A tryptophan, the largest of the aromatic residues, sits on a helix near the C-terminal end of the target, a bis(5'-adenosyl)-triphosphatase from Agaricomycetes. Around it lie polar, charged and aromatic side chains from helices and loops. The binder is a 69-residue helical minibinder.

Target sequence: MMTALFFSTIEVTRQAFYRNALSYAIVNLKPIVPGHVLVIPTRPVLRLADLSPPELSSLMSAVQHVGKVVEHAYGADGLTIACQDGKAAGQTVPHVHFHLLPRRLQREPFANNDEIYPALEQAEGTLAHDMQSSQVPTAFKPEHTKPQPIKVDADEDRKPRTMEDMEKEALWLKTFFAE

Starting binder: SVIKIMVDFLAYLLERAGMEEDAERVERAYEMGDDELMRFLEELLRRVDEDSDEAIQVKNILKRLRRRQ

Structure prediction before any mutation:
């Protein structure tokens, strides 16, 4: 039986696939590359500077271990690892989190390495809103989850996946840690 | 079982790719046993993009099934 996990005030227990002493990792609602995950300290610490040394050690050990696993599981050749520490850097959820982004030498979704950073900035910018939206049940409902989509028609419209979808990915990722 | 977890995730990926009938077929093939699952997965691998997430998962499942023999 698992203790519930909260990213800020949003329960993320079903998205989680890894826990160590003082941190955990979750799959994303809107990953920008295959294997885009978050590594998060269990205590809802606002800034990196507020972590205790044991918390920092646990967190960076998780970044290292989870990073190795997602790089392998998604057939990647490396990682972009990013933390936007503070509002001035673009932090939108008041809880330390590292983005881990598997990167490929071939068939990479971003033609230039630099193209991932605007996408990451946009994903971080909507993270809080997207997490709140994921708490709305999606079974047997139309694709309209809001009364008025701002919408455009033909552009990169990334629909959020469901909690059930994220749970399937989390369960799969858990199998890489069972040894 | 780990293979069941992998099959469930593959079915999800197939649904997202618009291959909903194949998602149902892989779940049914799992229920029919390892030989039927392997046969379906080998056929499916010929139809999906080699670099797709689906192809990666098909190869992962086949690798585990072949080790059980």
């Amino acid at each position: 039986m698992m203790t519930a996990l909260f990213f800020s005030t949003i329960e993320v227990t079903r998205q989680a696939f890894y826990r160590n002493a003082l941190s955990y990792a979750i799959v994303n609602l809107k990953p920008i590359v295959p294997g885009h995950v978050l590594v998060i300290p269990t205590r809802p610490v606002l800034r990196l500077a507020d972590l205790s040394p044991p918390e920092l050690s646990s967190l960076m050990s998780a970044v290292q271990h989870v990073g190795k696993v997602v790089e392998h599981a998604y057939g990647a050749d490396g990682l972009t690892i990013a933390c936007q520490d503070g509002k001035a850097a673009g932090q939108t959820v008041p809880h330390v989190h590292f983005h881990l982004l598997p990167r490929r030498l071939q068939r990479e979704p971003f033609a230039n390495n630099d193209e991932i950073y605007p996408a990451l900035e946009q994903a971080e910018g909507t993270l809080a809103h997207d997490m709140q939206s994921s708490q709305v049940p999606t079974a047997f409902k139309p694709e309209h989850t809001k009364p008025q989509p701002i919408k455009v028609d033909a552009d990169e419209d990334r629909k959020p996946r469901t909690m059930e979808d994220m749970e399937k990915e989390a369960l799969w990722l858990k199998t890489f840690f069972a040894e | 079982s780990v293979i069941k977890i992998m099959v469930d995730f593959l079915a999800y990926l197939l649904e997202r790719a618009g291959m909903e009938e194949d998602a149902e077929r892989v779940e049914r093939a799992y229920e029919m046993g390892d030989d039927e699952l392997m046969r379906f997965l080998e056929e499916l691998l010929r139809r999906v993009d080699e670099d797709s997430d689906e192809a990666i998962q098909v190869k992962n499942i086949l690798k585990r099934l072949r080790r059980r023999q």

Every structure and binding outcome here is a computed prediction, with no measured affinity behind it. Each mutant makes one swap in the binder and is compared with the current lead, the best design up to that point. The first lead is the starting binder, which has no reliably modelled position on the target.

## Mutant 1: Gln57Met

Gln57, in the binder's fourth helix, has no contacts to assign while the pose is uncertain. How would Gln57Met change engagement with the target?

Prediction: Modelled engagement stays about the same. Exchanging the amide for a flexible, nonpolar side chain leaves the binder without a dependable pose, and the starting design remains the lead.

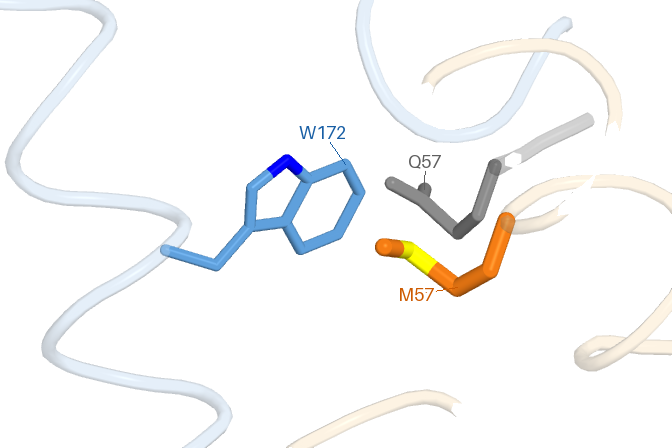
Gln57Met near the target's Trp172, with the old side chain in gray, the new one in orange and target residues in blue. The close-ups each come from a single predicted structure, whose polar contacts are dashed; a bond that most other predictions lack is treated as absent in the text.

## Mutant 2: Ile56Asn

The neighbouring Ile56 likewise has no assignable partner. What is the net effect on binding of Ile56Asn?

Prediction: A net gain in computed binding. A pose emerges in which Asn56 hydrogen bonds to the backbone of the target's Ala73 and rests against its Tyr74. An amide can pair with exposed backbone as isoleucine cannot, which probably helps locate the helix. This mutant becomes the current lead.

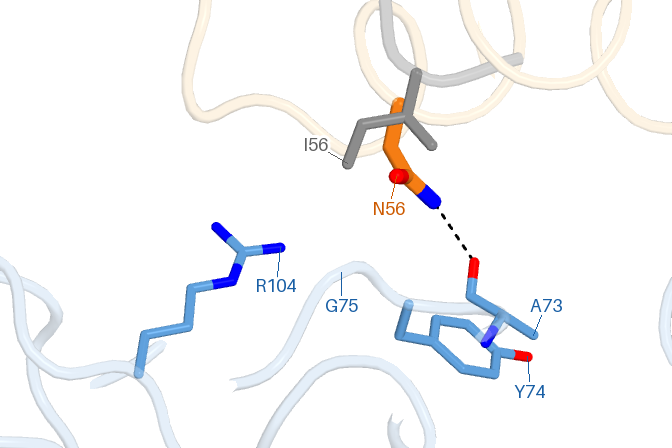
Ile56Asn with the target's Ala73, Tyr74, Gly75 and Arg104.

## Mutant 3: Arg16Met

Arg16, in the binder's first helix, hydrogen bonds to the backbone of the target's Lys159 but also lies near the like-charged Arg158. What verdict would you give Arg16Met?

Prediction: Strongly unfavourable; expected binding falls sharply, and the pose becomes uncertain again. Methionine removes the possible repulsion but cannot donate the hydrogen bond, which appears to matter more. The swap is dropped.

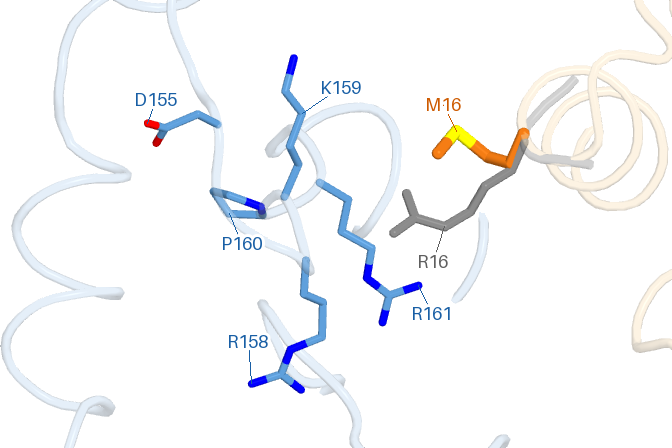
Arg16Met beside the target's Asp155, Arg158, Lys159, Pro160 and Arg161.

## Mutant 4: Asn60His

Asn60, in the binder's fourth helix, only grazes the target's Ala73 and Trp172. Is binding worse or better with Asn60His?

Prediction: Much better in the model. His60 lies against the target's His72, Ala73 and Phe176 and hydrogen bonds to the Ala73 backbone. The binder's Arg64 also gains a hydrogen bond to the backbone of the target's Thr175. The imidazole ring seems to fill space that asparagine left open while still offering a polar group. Asn60His joins the lead.

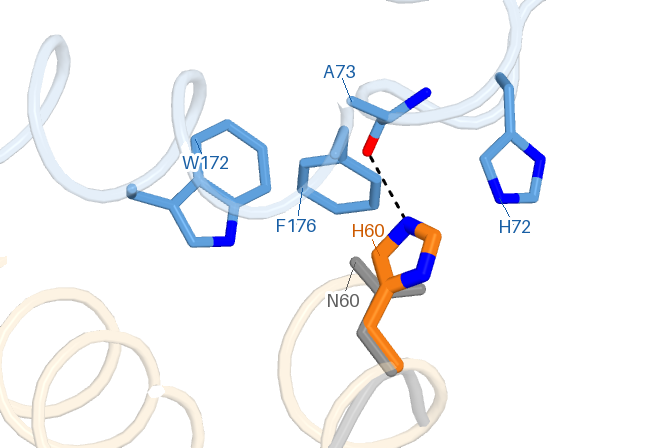
Asn60His among the target's His72, Ala73, Trp172 and Phe176.

## Mutant 5: Phe40Tyr

Phe40, in the binder's third helix, makes no lasting contact with the target. How would Phe40Tyr change engagement?

Prediction: Computed engagement is essentially unchanged. Tyr40 also stays clear of the target, so its hydroxyl has no partner there. Elsewhere, the binder's Arg64 gains packing and a salt bridge with the target's Glu179, to no evident benefit. The lead keeps Phe40.

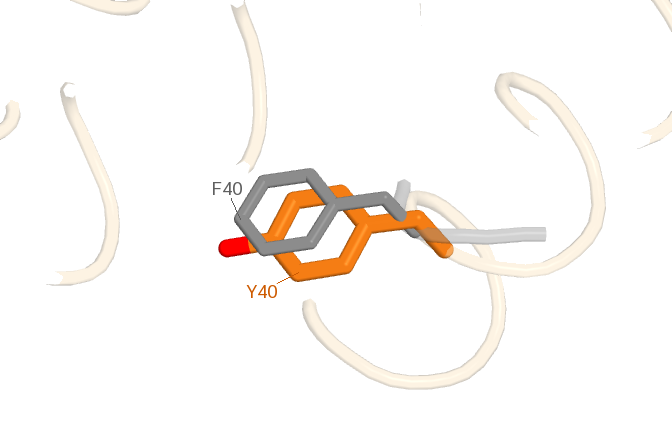
Phe40Tyr, with no target residue near enough to be drawn.

## Mutant 6: Asn56Met

The binder's Asn56 hydrogen bonds to the backbone of the target's Ala73. What is the net effect of Asn56Met?

Prediction: A net loss in modelled binding. Met56 leans on the target's Gly75, and the hydrogen bond is gone. With both isoleucine and methionine faring worse than asparagine, this spot appears to favour a polar partner for the backbone over nonpolar bulk. Asn56 stays.

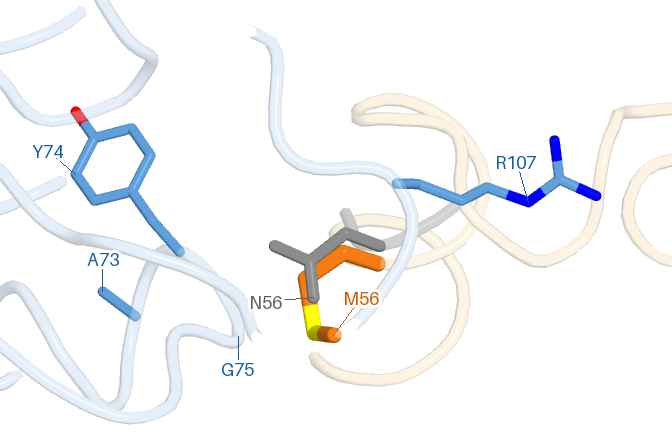
Asn56Met with the target's Ala73, Tyr74, Gly75 and Arg107.

## Mutant 7: Lys63Asp

Lys63, further along the binder's fourth helix, just brushes the target's His72. What verdict would you give Lys63Asp?

Prediction: Neutral; expected binding is flat. Asp63 holds no steady contact, while the binder's Phe9 picks up packing against the target's Lys168. Position 63 is probably too peripheral for a charge reversal to matter. The lead is unchanged.

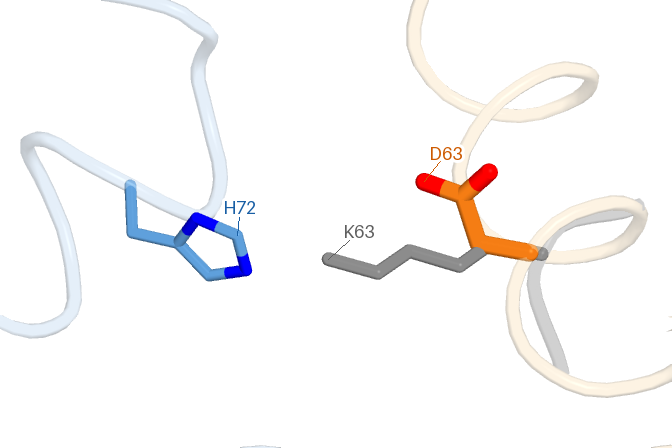
Lys63Asp near the target's His72.

## Mutant 8: Phe9Val

Phe9, in the binder's first helix, sits against the target's Glu169 and Trp172. Is binding worse or better with Phe9Val?

Prediction: Far worse, with no reliable pose left in the model. Valine is short and branched, and presumably cannot cover the surface that the flat ring covers. Phe9 is retained.

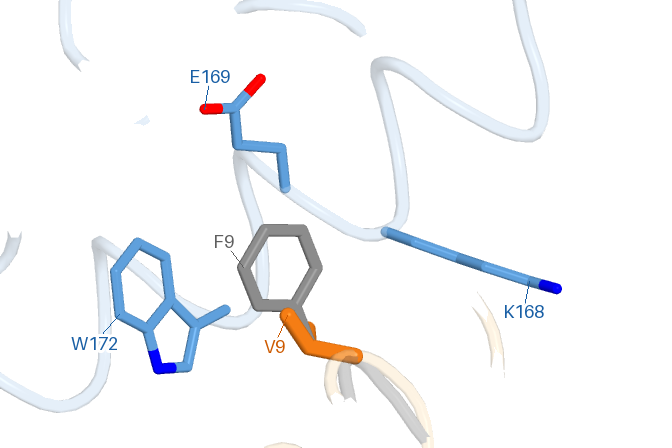
Phe9Val laid onto the earlier design's pose, with the target's Lys168, Glu169 and Trp172.

## Mutant 9: Lys63Arg

The lead still has Lys63 in glancing contact with the target's His72. How would Lys63Arg change engagement?

Prediction: Modelled engagement hardly moves. Arg63 finds no consistent partner on the target. Keeping the positive charge makes no more difference than reversing it, as expected at the edge of an interface. Lys63 stays.

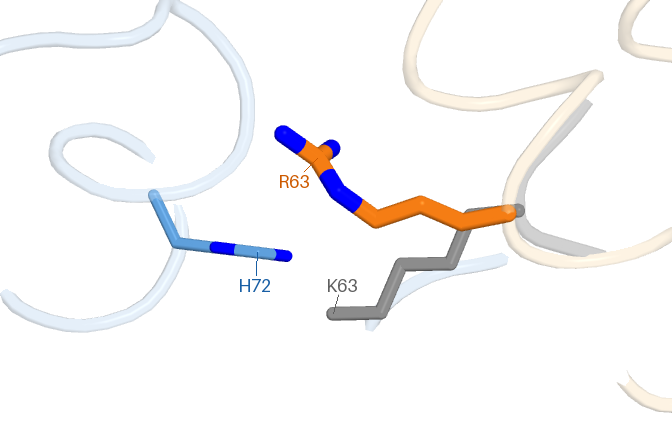
Lys63Arg near the target's His72.

## Mutant 10: Tyr12Gln

Tyr12, about a turn beyond Phe9 in the binder, rests on the target's Asp165. What is the net effect of Tyr12Gln?

Prediction: A net loss in computed binding. Gln12 hydrogen bonds to Asp165 and packs against both it and the target's Lys168. Meanwhile, the binder's Arg16 gives up its hydrogen bond to the target's Lys159 backbone and forms a salt bridge with Asp165. That rearrangement may cost more than the new contacts return. Tyr12 is kept.

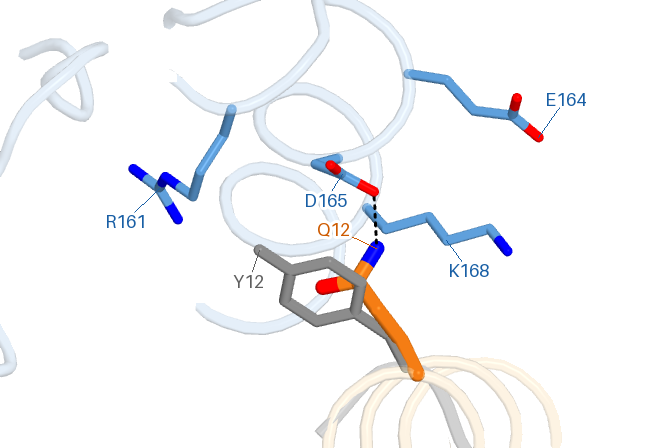
Tyr12Gln with the target's Arg161, Glu164, Asp165 and Lys168.

## Mutant 11: Arg16Glu

In the current lead, Arg16 hydrogen bonds to the backbone of the target's Lys159. What verdict would you give Arg16Glu?

Prediction: Strongly unfavourable; predicted binding drops steeply. Glu16 loses the hydrogen bond and puts a negative charge near the target's Asp165. Repulsion may contribute, but neutral methionine also fared badly, so losing arginine's long hydrogen-bond donor is the likelier shared cause. Arg16 remains.

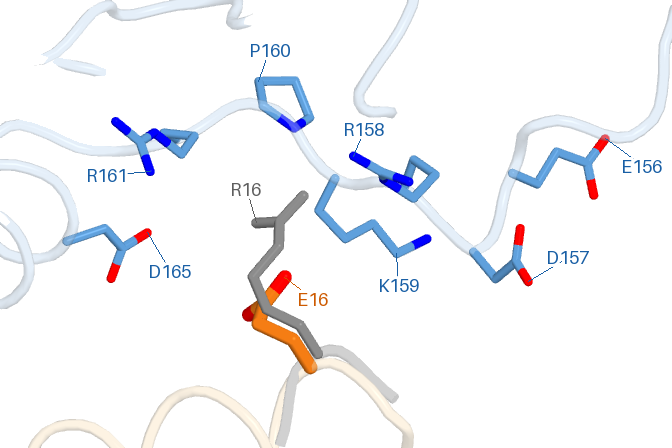
Arg16Glu beside the target's stretch from Glu156 to Arg161, and Asp165.

## Mutant 12: Phe9Leu

The binder's Phe9 ring lies against the target's Glu169 and Trp172. Is binding worse or better with Phe9Leu?

Prediction: Much worse in the model, which again cannot place the binder with confidence. Leucine is larger than valine and thoroughly hydrophobic, so the missing feature seems to be the ring's flat shape and reach. The lead keeps Phe9.

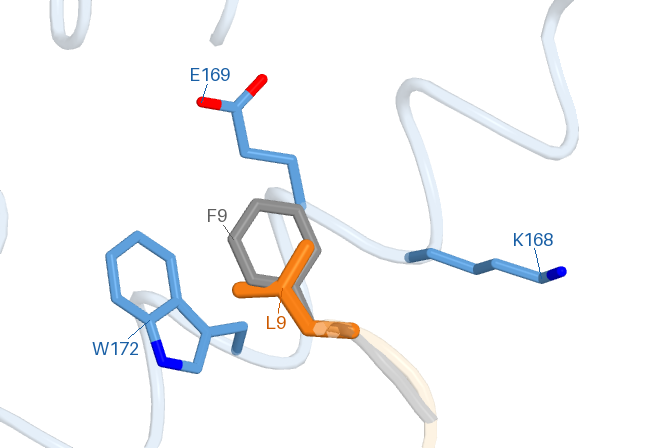
Phe9Leu laid onto the earlier design's pose, with the target's Lys168, Glu169 and Trp172.

## Mutant 13: Met6His

Met6, early in the binder's first helix, makes only faint contact with the target's Trp172 and Thr175. How would Met6His change engagement?

Prediction: It strengthens modelled engagement. His6 nestles against the target's Trp172, Thr175 and Phe176 and hydrogen bonds to Thr175, although the binder's Arg64 loses its bond to the Thr175 backbone. A polar ring plausibly suits this mixture of aromatic surfaces and a hydroxyl group. Met6His is carried forward.

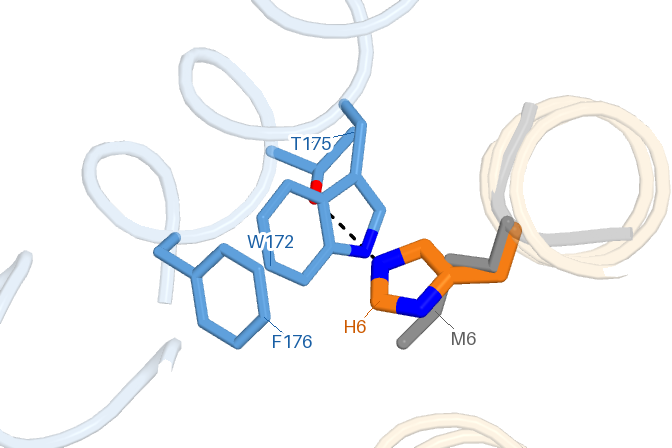
Met6His with the target's Trp172, Thr175 and Phe176.

## Mutant 14: Phe9Tyr

The binder's Phe9 now touches the target's Lys168, Glu169 and Trp172. What is the net effect of Phe9Tyr?

Prediction: No appreciable effect on computed binding. Tyr9 packs against the same residues, and its hydroxyl adds no hydrogen bond to the target. Set beside valine and leucine, this suggests that the aromatic ring is what matters. Phe9 stays in the lead.

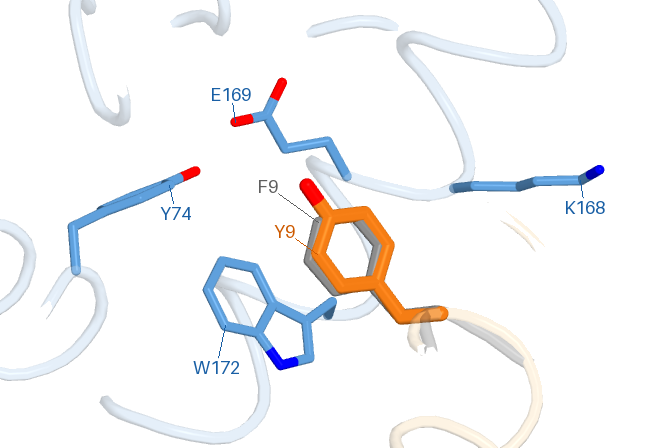
Phe9Tyr with the target's Tyr74, Lys168, Glu169 and Trp172.

## Mutant 15: Gln57Pro

In the current lead, Gln57 both hydrogen bonds to and rests on the target's Trp172. What verdict would you give Gln57Pro?

Prediction: Favourable; expected binding goes up. Pro57 keeps the packing on Trp172 without the hydrogen bond. The binder's Asn56 shifts its hydrogen bond from the backbone of the target's Ala73 to that of Tyr74, and packs on Tyr74 too. Proline's rigid ring may sit well on the tryptophan and reposition its neighbour. Methionine changed little here, though it was tried before the binder had a settled pose. Gln57Pro enters the lead.

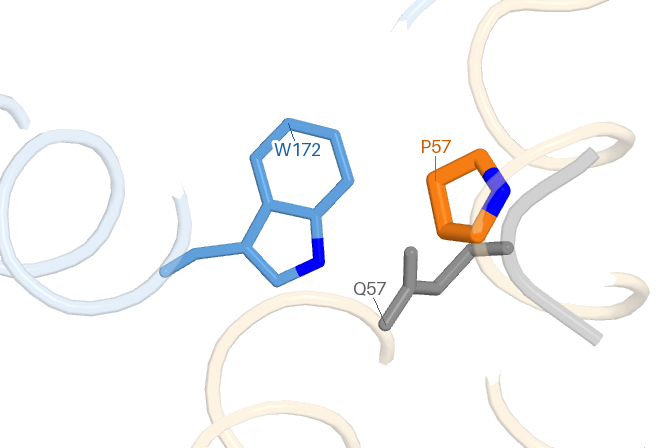
Gln57Pro against the target's Trp172.

## Mutant 16: Glu50Arg

Glu50, in a binder loop, forms a salt bridge with the target's Arg107. Is binding worse or better with Glu50Arg?

Prediction: Neither; modelled binding is about the same. Arg50 has no stable target contact, while the binder's Arg64 gains a salt bridge with the target's Glu179. The new pair may offset the old one, or both may contribute little. Glu50 is retained.

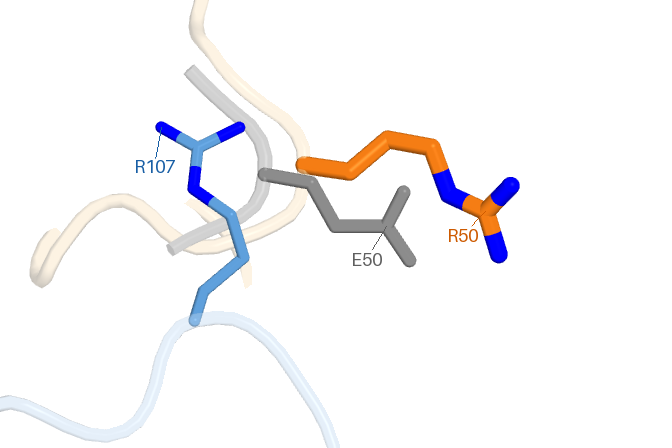
Glu50Arg near the target's Arg107.

## Mutant 17: Tyr12Gln

With His6 and Pro57 in the lead, Tyr12 packs against the target's Asp165 and Lys168. How would Tyr12Gln change engagement in this setting?

Prediction: It leaves computed engagement about level. Gln12 keeps both packing contacts and hydrogen bonds to Asp165. The binder's Arg16 and Arg64 gain salt bridges with the target's Asp165 and Glu179, respectively. This time Arg16 does not lose its backbone hydrogen bond, which may explain why the earlier penalty disappears. The lead keeps Tyr12.

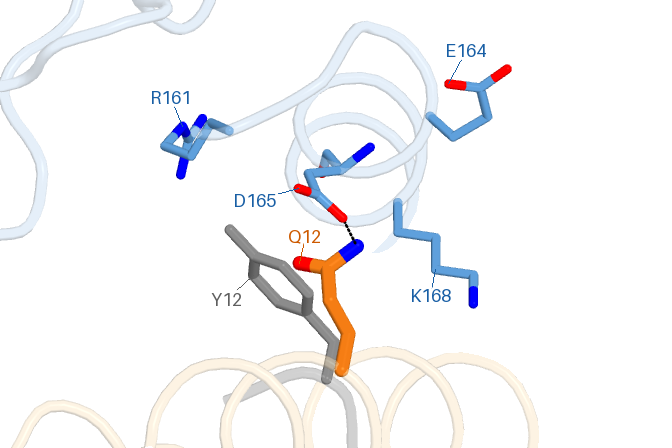
Tyr12Gln with the target's Arg161, Glu164, Asp165 and Lys168.

## What the target asks of a binder

The best design is mutant 15, carrying Met6His, Ile56Asn, Gln57Pro and Asn60His. It has a confidently modelled interface and is predicted to bind far better than the starting binder.

Final binder: SVIKIHVDFLAYLLERAGMEEDAERVERAYEMGDDELMRFLEELLRRVDEDSDEANPVKHILKRLRRRQ

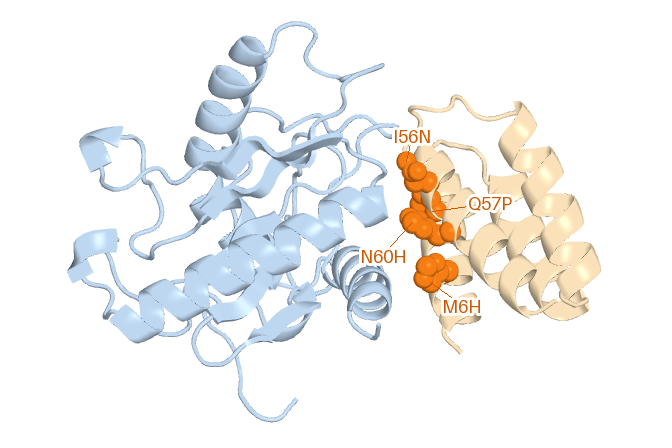
The final complex, with the target in pale blue, the binder in pale orange and side chains that differ from the start as orange spheres.

The predictions favour surrounding the target's Trp172 with rings from the binder's first and fourth helices. Position 9 calls for an aromatic side chain, either phenylalanine or tyrosine. Histidine suits position 6, where it packs on Trp172, Thr175 and Phe176 and hydrogen bonds to the first two, and proline suits position 57. The binder's Val2 and Ile5 add untested packing on the target's Thr175, with Ile5 also reaching Leu171.

The models also favour side chains that hydrogen bond to the target's backbone: the binder's Arg16 to Lys159, Asn56 to Tyr74, and His60 to Ala73, the last also packing on the target's His72 and Phe176. Tyrosine is the safer choice at binder position 12, since glutamine matches it in only one of two settings. In the binder's loop, Glu50 and Asp51 meet the target's Arg107, and the Asp51 backbone bonds to the target's Arg104.

The swaps at binder positions 40, 50 and 63 make little predicted difference, and extra salt bridges bring no gain in these mutants. The predictions argue against valine or leucine at 9, methionine or glutamate at 16, and nonpolar side chains at 56.